# Nanobody mutations against a Pleionea DUF2288 family protein

Target, a DUF2288 family protein from Pleionea (possibly one domain of it): MSSDNTPESVTDKLNLETAVVAWAEIERFFAKGQLYIVEQQQDLISTAARVSNDDKSFIEQQLNNKQLFLPTIDWVKQNCQTDTPFWAVVVAPFVFAQKK

Starting nanobody (VHH, 116 residues): QVQLVESGGGLVRTGGSLRLSCAASGSLSWDYDMKWYRQAPGLQREWIATILRNGFIFYASSVEGRFTGSRENEETVYLYLNNLEPEDTAVYYCEVRDNASDAGYWGQGTQVTVSS

Modelled complex:
């Protein structure tokens, strides 16, 4: 029996708070260095949950492996147009996004 | 079916304020993203704000600092328009997508006219 305080319960909550947004809607967070990209094969909600729980070793591993990254201008030029859709979740002050 | 009704538009002078509302009704599924757009005559529809279910809001740079969104509940959002300028003249629309049907719904819009 799962309890309400499990990682699954946190993940379920964040999954309900995830939105589909266009690049234009999150571009300002990129400009402020507050946008992280979650690599396509990673789980956006699991990553956000680990960040919310301040799991420093997981975050460091993801950053070192480029599974989580601050996008560069070149990455944006190659991957983003105004209407490019992303899954996004907010773990303030950061936005975590994954190309849809 | 989902029905959207925008309201609160009107004629105001430059520097004035309005509150727009968008109410969704009907058979709603769980996960709606509610968004505001506007369209001036002869122009393409412009995204202006996205209001997440948890109350966090993304704004277009053109309106940030002047417009403020809020979510009253899962079916109703507001958009406060402050310091209005003639270029804000447009029909304002809300959009919601029903995740169950993967359909987008738009209201008929509410006219905002800003005079000098």
């Amino acid at each position: 029996m799962s309890s309400d305080n499990t990682p699954e319960s946190v993940t379920d909550k964040l999954n309900l708070e995830t939105a589909v947004v266009a690049w234009a809607e999150i571009e300002r967070f990129f400009a402020k260095g507050q946008l992280y990209i979650v690599e396509q094969q990673q789980d956006l909600i699991s990553t956000a949950a680990r960040v919310s729980n301040d799991d420093k070793s997981f975050i460091e591993q993801q950053l070192n492996n480029k599974q989580l990254f601050l996008p560069t201008i070149d990455w944006v030029k190659q991957n983003c147009q105004t209407d490019t859709p992303f899954w996004a979740v907010v773990v303030a002050p950061f936005v975590f996004a994954q190309k849809k | 079916q989902v029905q959207l009704v925008e309201s609160g538009g009107g004629l105001v002078r430059t520097g004035g304020s309005l509150r727009l509302s968008c109410a969704a009704s009907g058979s709603l599924s769980w996960d709606y993203d509610m968004k505001w757009y506007r369209q001036a005559p002869g122009l393409q529809r412009e995204w202006i704000a996205t209001i997440l279910r948890n109350g966090f809001i993304f704004y277009a740079s053109s309106v940030e600092g002047r417009f403020t969104g809020s979510r009253e509940n899962e079916e109703t959002v507001y958009l406060y328009l402050n310091n209005l300028e003639p270029e804000d003249t447009a029909v304002y629309y809300c959009e919601v997508r029903d995740n169950a049907s993967d359909a987008g719904y738009w209201g008929q819009g509410t006219q905002v006219t800003v005079s000098s």

The site on the target comprised strand residues Ala19 to Ala22, Trp87 to Val90 and Val95, helical residues Asn15 to Glu17, Glu25, Ile26, Arg28 and Phe29, and loop residues Thr18, Ala92 and Lys100. All structures and effects on binding described here came from computational prediction, not measurement.

Numbering is sequential along each chain rather than by an antibody scheme, and residues belong to the nanobody unless attributed to the target. Each candidate was compared with the parent sequence, meaning the best design up to that point. The first parent was the starting nanobody, which could not be placed reliably on the target.

## Candidate 1

The CDR2 pair p.Thr50Ile + p.Phe56Ile ranked worse and was not kept. It replaced a small polar residue and an aromatic one with branched hydrocarbons. Neither design had a dependable pose, so contacts could not explain the drop.

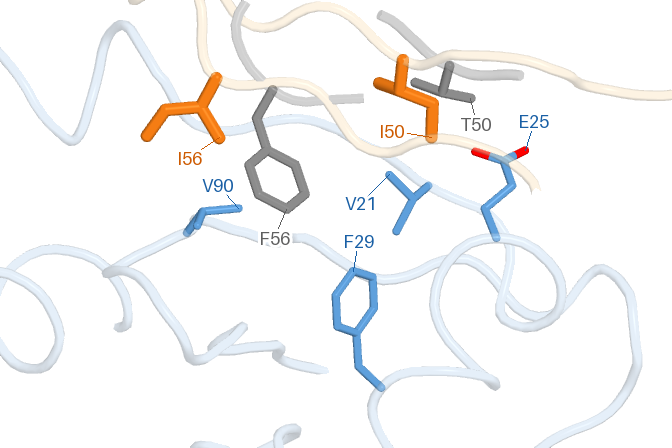
Close-up of p.Thr50Ile + p.Phe56Ile, with old side chains in gray, new ones in orange and target Val21, Glu25, Phe29 and Val90 in blue. Throughout, dashed lines are the polar contacts of just the one model drawn; the discussion ignores those that don't recur across predictions.

## Candidate 2

With p.Phe58Asn in CDR2, the nanobody underperformed in silico, and the parent stayed. A small amide offers much less hydrophobic surface than a phenyl ring, but the binding mode was too uncertain to link that to a contact.

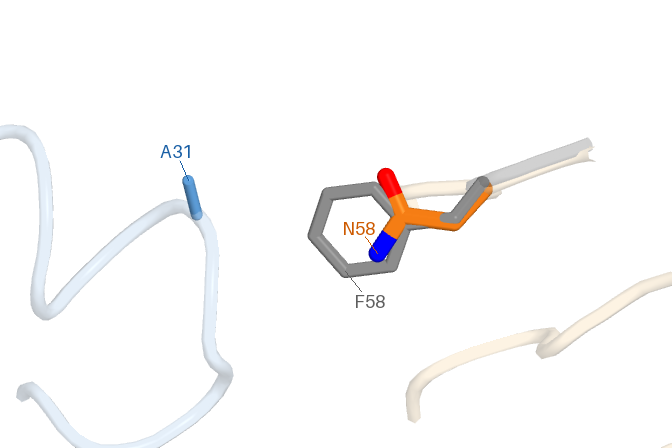
The p.Phe58Asn site near target Ala31, with the old binder laid onto the new pose.

## Candidate 3

Combining p.Arg53Leu + p.Phe58Leu in CDR2 was predicted to diminish binding, and both were dropped. The leucines removed a positive charge and an aromatic ring. Placement remained unreliable, and neither mutation could be singled out.

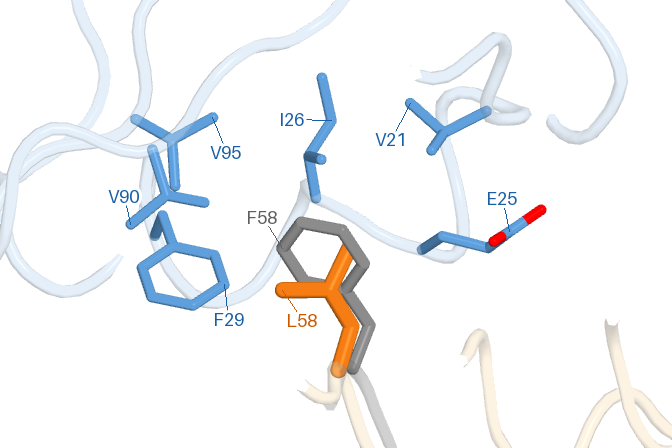
The p.Phe58Leu site with target Val21, Glu25, Ile26, Phe29, Val90 and Val95.

## Candidate 4

The CDR1 mutation p.Asp33Thr ranked far better and gave a new parent sequence. The nanobody now had a credible pose, in which Thr33 rested against target Ala19 and hydrogen-bonded to the backbone of target Val20. Threonine probably suited this strand because it pairs a methyl group for packing with a hydroxyl for bonding, whereas aspartate's charge is costly to bury.

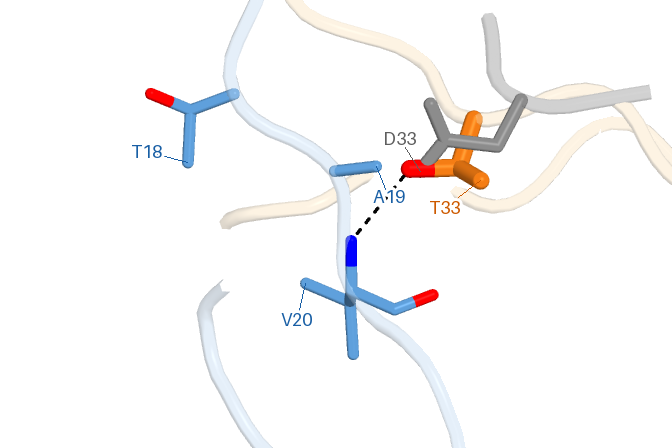
The p.Asp33Thr site with target Thr18, Ala19 and Val20.

## Candidate 5

In CDR1, p.Trp30Ser + p.Asp31Asn came out ahead in the prediction, and both were carried forward. Position 30 had no lasting contact before or after, and Asn31 only grazed target Asn15, Thr18 and Trp87, as the aspartate had. Shedding a bulky ring or a negative charge may have helped, but the contacts showed no cause.

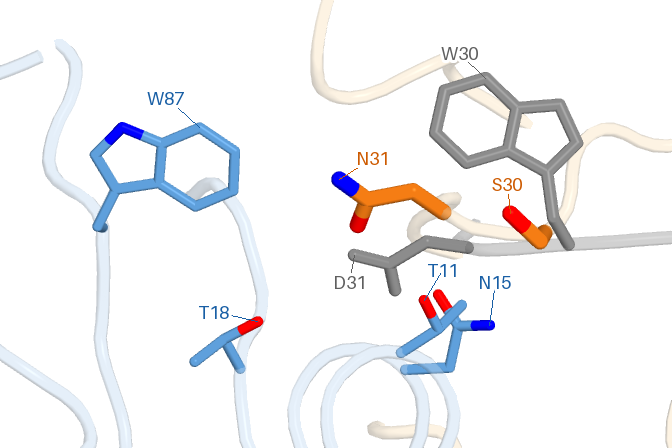
The p.Trp30Ser + p.Asp31Asn sites with target Thr11, Asn15, Thr18 and Trp87.

## Candidate 6

On its own, p.Thr50Val was predicted to be damaging and was discarded. Thr50 had hydrogen-bonded to target Glu25, whereas valine only packed against target Val21 and Glu25. The two side chains are nearly the same shape, which suggested that the hydroxyl was worth more than extra hydrophobic contact beside this carboxylate.

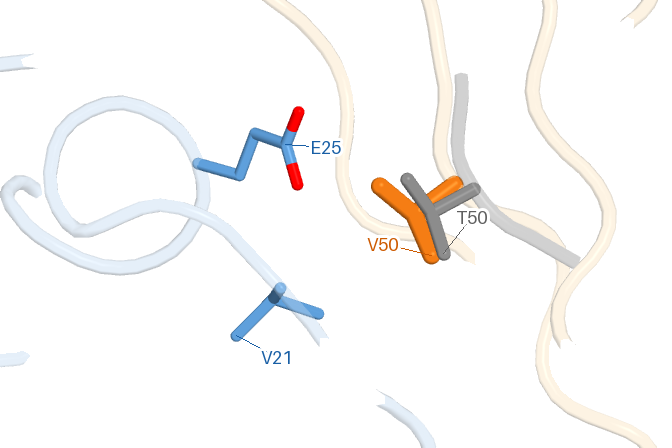
The p.Thr50Val site with target Val21 and Glu25.

## Candidate 7

The pair p.Thr33Ile + p.Ile57Val fell far behind in the prediction, leaving the parent unchanged. Ile33 still lay against target Ala19 but had no hydroxyl for the backbone of target Val20. Lys35 lost its packing with target Glu25, and Leu52 with target Ala19, although framework Glu64 gained contact with target Arg28. Position 57 in CDR2 made no consistent contact either way, so position 33 was the likelier, though unisolated, cause.

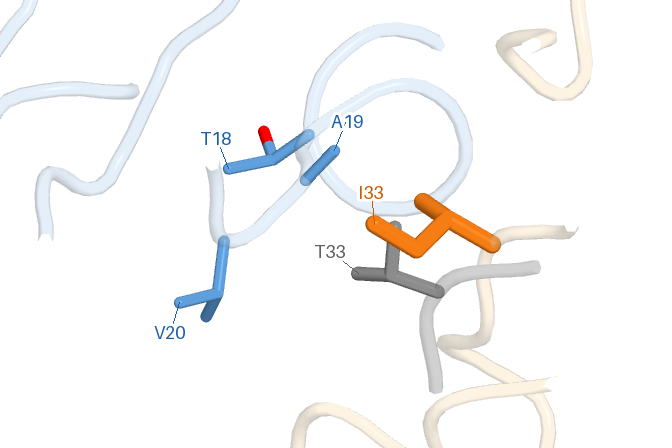
The p.Thr33Ile site with target Thr18, Ala19 and Val20.

## Candidate 8

Together, p.Arg53Met + p.Ala100Arg ranked worse and were not retained. Arg53 had leaned on target Leu16, which methionine only brushed. In CDR3, Ala100 had been just within reach of target Lys100, while arginine, with the same charge as that lysine, found no stable partner. Asn31 gained a hydrogen bond to the backbone of target Asn15, but Thr33 lost its own backbone bond and Leu52 left target Ala19. Either mutation might have loosened the fit.

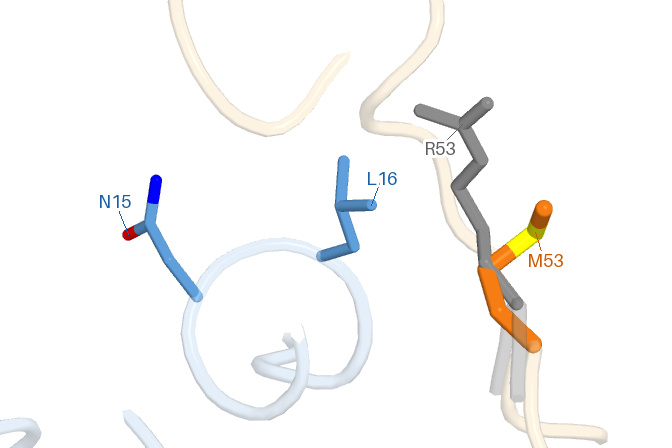
The p.Arg53Met site with target Asn15 and Leu16.

## Candidate 9

Tested alone, p.Phe56Ile underperformed in silico and was set aside. Both side chains packed against target Val90, but with isoleucine present, Arg53 no longer rested on target Leu16. The broader ring may have helped to hold CDR2 in position.

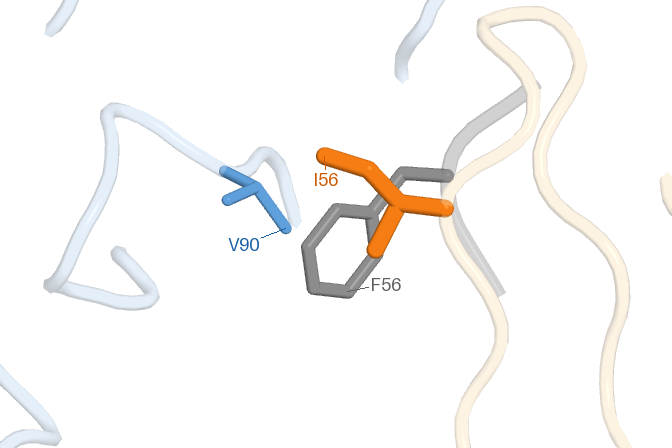
The p.Phe56Ile site with target Val90.

## Candidate 10

Introducing p.Phe58Tyr was predicted to diminish binding sharply, so the parent stood. Phe58 had nestled among target Val21, Ile26, Phe29, Val90 and Val95, and tyrosine kept all but the last. The Thr33 backbone bond also disappeared, as did packing by Lys35 on target Glu25 and by Leu52 on target Ala19. This hydrophobic pocket apparently could not take an added hydroxyl without disturbing the wider interface.

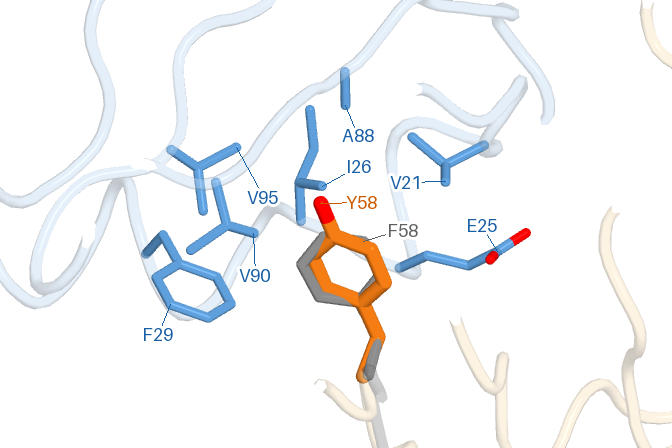
The p.Phe58Tyr site with target Val21, Ile26, Phe29, Val90 and Val95.

## Candidate 11

The combination p.Leu52Phe + p.Ala103Val outperformed the parent sequence in silico and replaced it. In CDR2, Leu52 had covered target Ala19 and Val90, and phenylalanine extended this to target Thr18 and Ala88. Small alanine side chains plausibly left room for a flat ring. Position 103 in CDR3 had no persistent contact in either form, making Phe52 the more likely contributor, although it was not introduced alone.

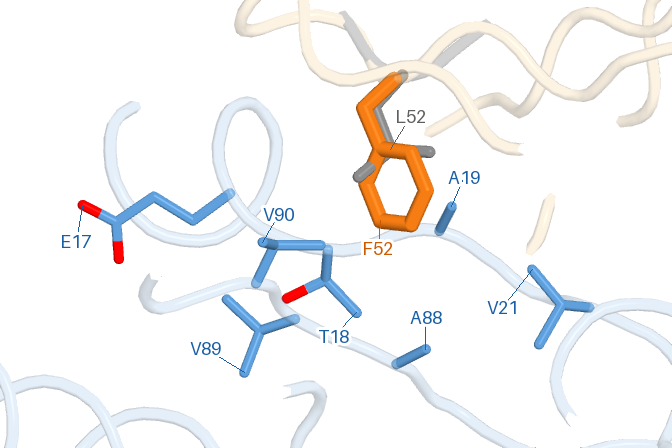
The p.Leu52Phe site with target Thr18, Ala19, Ala88 and Val90.

## Candidate 12

The double mutation p.Phe52Tyr + p.Arg53Tyr ranked far worse and was rejected. The parent's Phe52 had packed across the target's strands, with Arg53 against target Leu16. With two tyrosines there, no trustworthy pose remained, and their separate effects could not be read from this candidate.

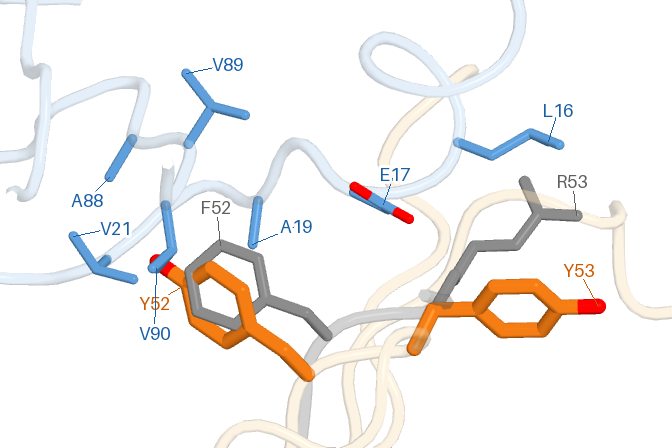
The p.Phe52Tyr + p.Arg53Tyr sites with target Leu16, Ala19, Ala88 and Val90.

## Candidate 13

Pairing p.Thr50Phe + p.Arg53Lys was predicted to be severely damaging, and neither was kept. The pose became uncertain. Phenylalanine could not donate Thr50's hydrogen bond to target Glu25 and may have crowded it. Lysine preserved the charge at position 53 but altered the side chain that had met target Leu16, so it too may have contributed.

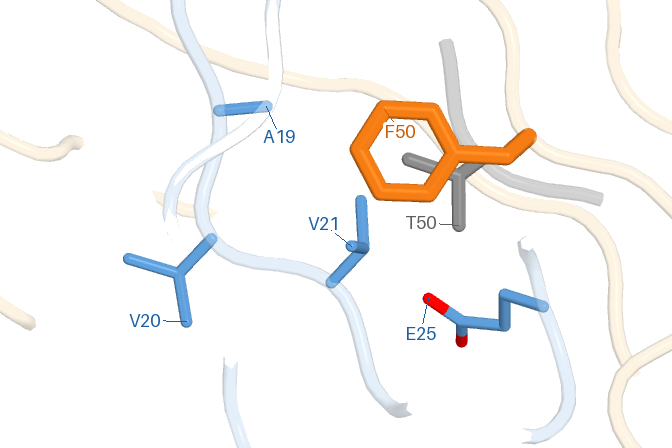
The p.Thr50Phe site with target Ala19, Val20, Val21 and Glu25.

## Candidate 14

By itself, p.Phe52Tyr came out far behind in the prediction and was dropped. One added hydroxyl was enough to cost the nanobody its reliable placement. The ring's berth against target Thr18, Ala19, Ala88 and Val90 probably lacked the space or a bonding partner for that group.

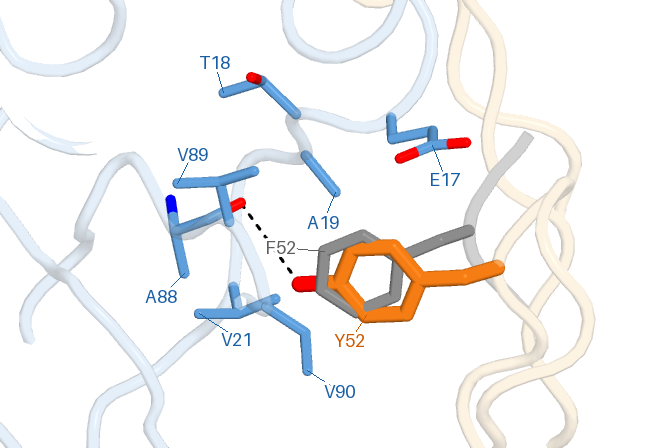
The p.Phe52Tyr site with target Thr18, Ala19, Ala88 and Val90.

## Candidate 15

With p.Asn31Gln + p.Phe58Arg, the design underperformed heavily in silico, and the parent was retained. No convincing binding mode emerged. Asn31 had only skimmed the target, whereas Phe58 had filled the pocket around target Ile26 and Phe29. Putting a charge at that hydrophobic position seemed the larger problem, though the mutations were not separated.

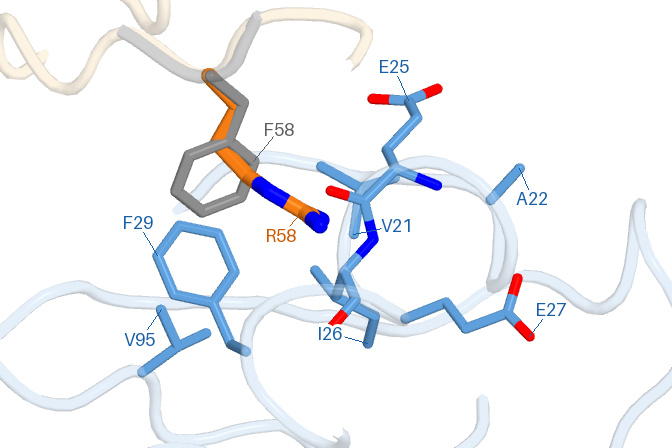
The p.Phe58Arg site with target Val21, Ile26, Phe29 and Val95, the variant laid onto the earlier design's pose.

## Candidate 16

The single mutation p.Thr50Asp ranked far worse and went no further. It replaced the hydrogen bond to target Glu25 with a nearby negative charge, which probably repelled that residue. Thr33 lost its bond to the backbone of target Val20, Phe52 left target Ala88, and Phe58 left target Val21. Asn99 in CDR3 took over the backbone bond and gained packing on target Ala19, evidently without compensating.

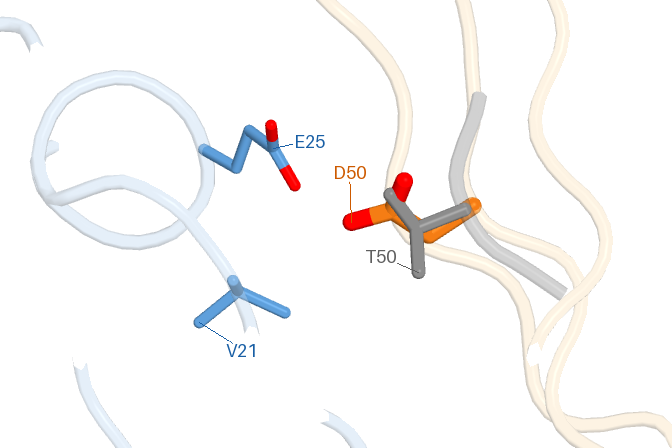
The p.Thr50Asp site with target Val21 and Glu25.

## Candidate 17

Jointly, p.Thr33Ser + p.Phe52Leu were predicted to diminish binding greatly and were discarded. Serine only grazed target Ala19 and, despite its hydroxyl, made no backbone bond. Leucine merely brushed target Glu17, Ala19 and Val90. Arg53 lost target Leu16 and Phe58 lost target Val21, while Phe56 reached target Phe29 and Asn99 again engaged target Ala19 and the Val20 backbone. Shrinking both side chains probably left the strand surface underpacked.

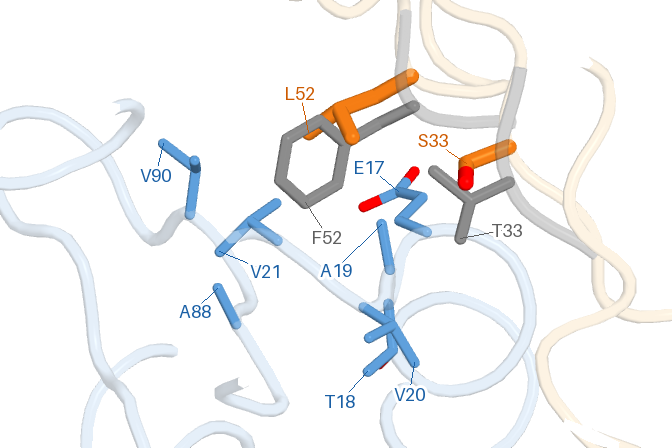
The p.Thr33Ser + p.Phe52Leu sites with target Thr18, Ala19, Val20, Ala88 and Val90.

## Candidate 18

The pair p.Asn31Gln + p.Asn99Tyr came out behind in the prediction and was not adopted. Gln31 lost the asparagine's faint contacts. Asn99 had packed on target Val20 and Trp87 and hydrogen-bonded through its backbone to target Lys100. Tyr99 kept the packing, extended it to target Thr18 and Ala19, and bonded to the backbone of target Thr18 instead. Asp102 also gained a salt bridge with target Lys100. These gains may have been outweighed by Thr33 losing its backbone bond and Phe52 leaving target Ala88.

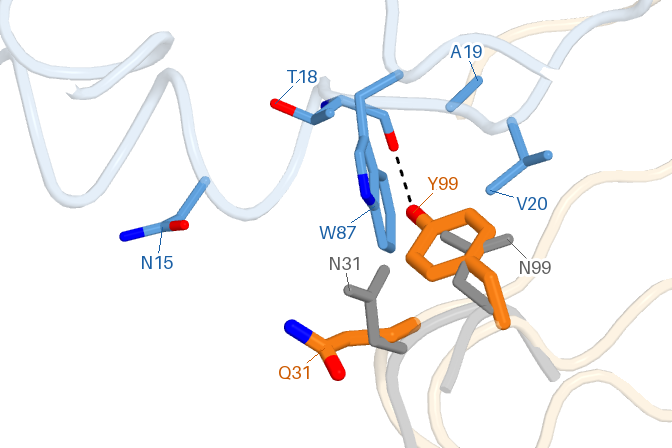
The p.Asn31Gln + p.Asn99Tyr sites with target Asn15, Thr18, Ala19, Val20 and Trp87.

## Candidate 19

Finally, p.Phe52Tyr + p.Phe56Tyr ranked far worse, and the parent remained. Both phenylalanines had packed against target Val90, and with hydroxyls added the pose was no longer dependable. Tyr52 alone had already had this effect, so little could be concluded about Tyr56.

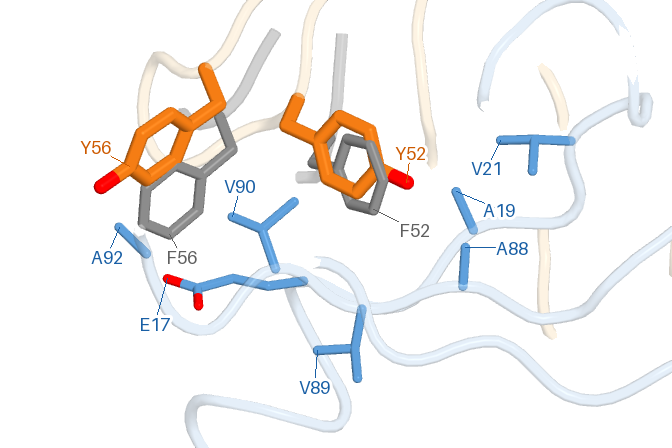
The p.Phe52Tyr + p.Phe56Tyr sites with target Ala19, Val21, Ala88 and Val90.

## The resulting design and what the target favors

Candidate 11 was the best overall, carrying p.Trp30Ser + p.Asp31Asn + p.Asp33Thr + p.Leu52Phe + p.Ala103Val. It ranked far better than the starting nanobody and had a confidently predicted interface.

Final sequence: QVQLVESGGGLVRTGGSLRLSCAASGSLSSNYTMKWYRQAPGLQREWIATIFRNGFIFYASSVEGRFTGSRENEETVYLYLNNLEPEDTAVYYCEVRDNASDVGYWGQGTQVTVSS

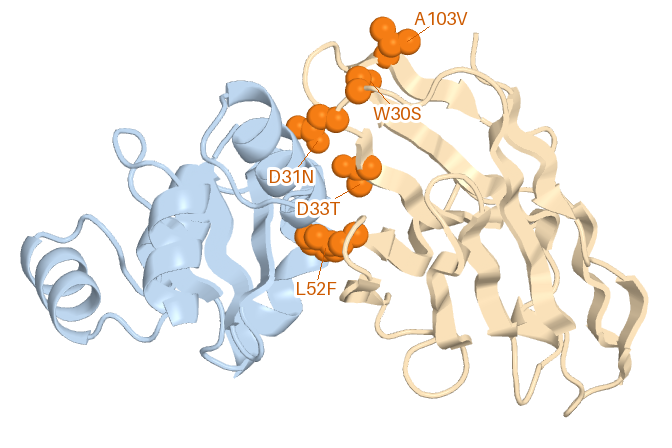
The whole final complex, with the target in pale blue, the binder in pale orange and side chains that differ from the start as orange spheres.

The predictions favored a hydrophobic center built from CDR2 phenylalanines: Phe52 over target Ala19 and Ala88, Phe56 on target Val90, and Phe58 in the pocket formed by target Val21, Ile26, Phe29, Val90 and Val95. Beside these, they favored two small hydrogen-bond donors, Thr33 for the backbone of target Val20 and Thr50 for target Glu25. Arg53 on target Leu16 and Asn99 on target Val20 and Trp87 also belonged to the preferred interface, though they were changed only alongside other residues.

Several modelled contacts were never tested by mutation. Lys35 bonded to the backbone of target Val20 and formed a salt bridge with target Glu25, against which framework Trp47 packed. Asn54 made a backbone-to-backbone bond with target Leu16, while the Tyr59 backbone and the Glu64 carboxylate held target Arg28.

The predictions argued against tyrosine at 52 or 58, isoleucine at 56, aspartate at 33, and an acidic or purely hydrophobic side chain at 50. They also disfavored designs that gained peripheral contacts while losing the Thr33 hydrogen bond and the close packing around it.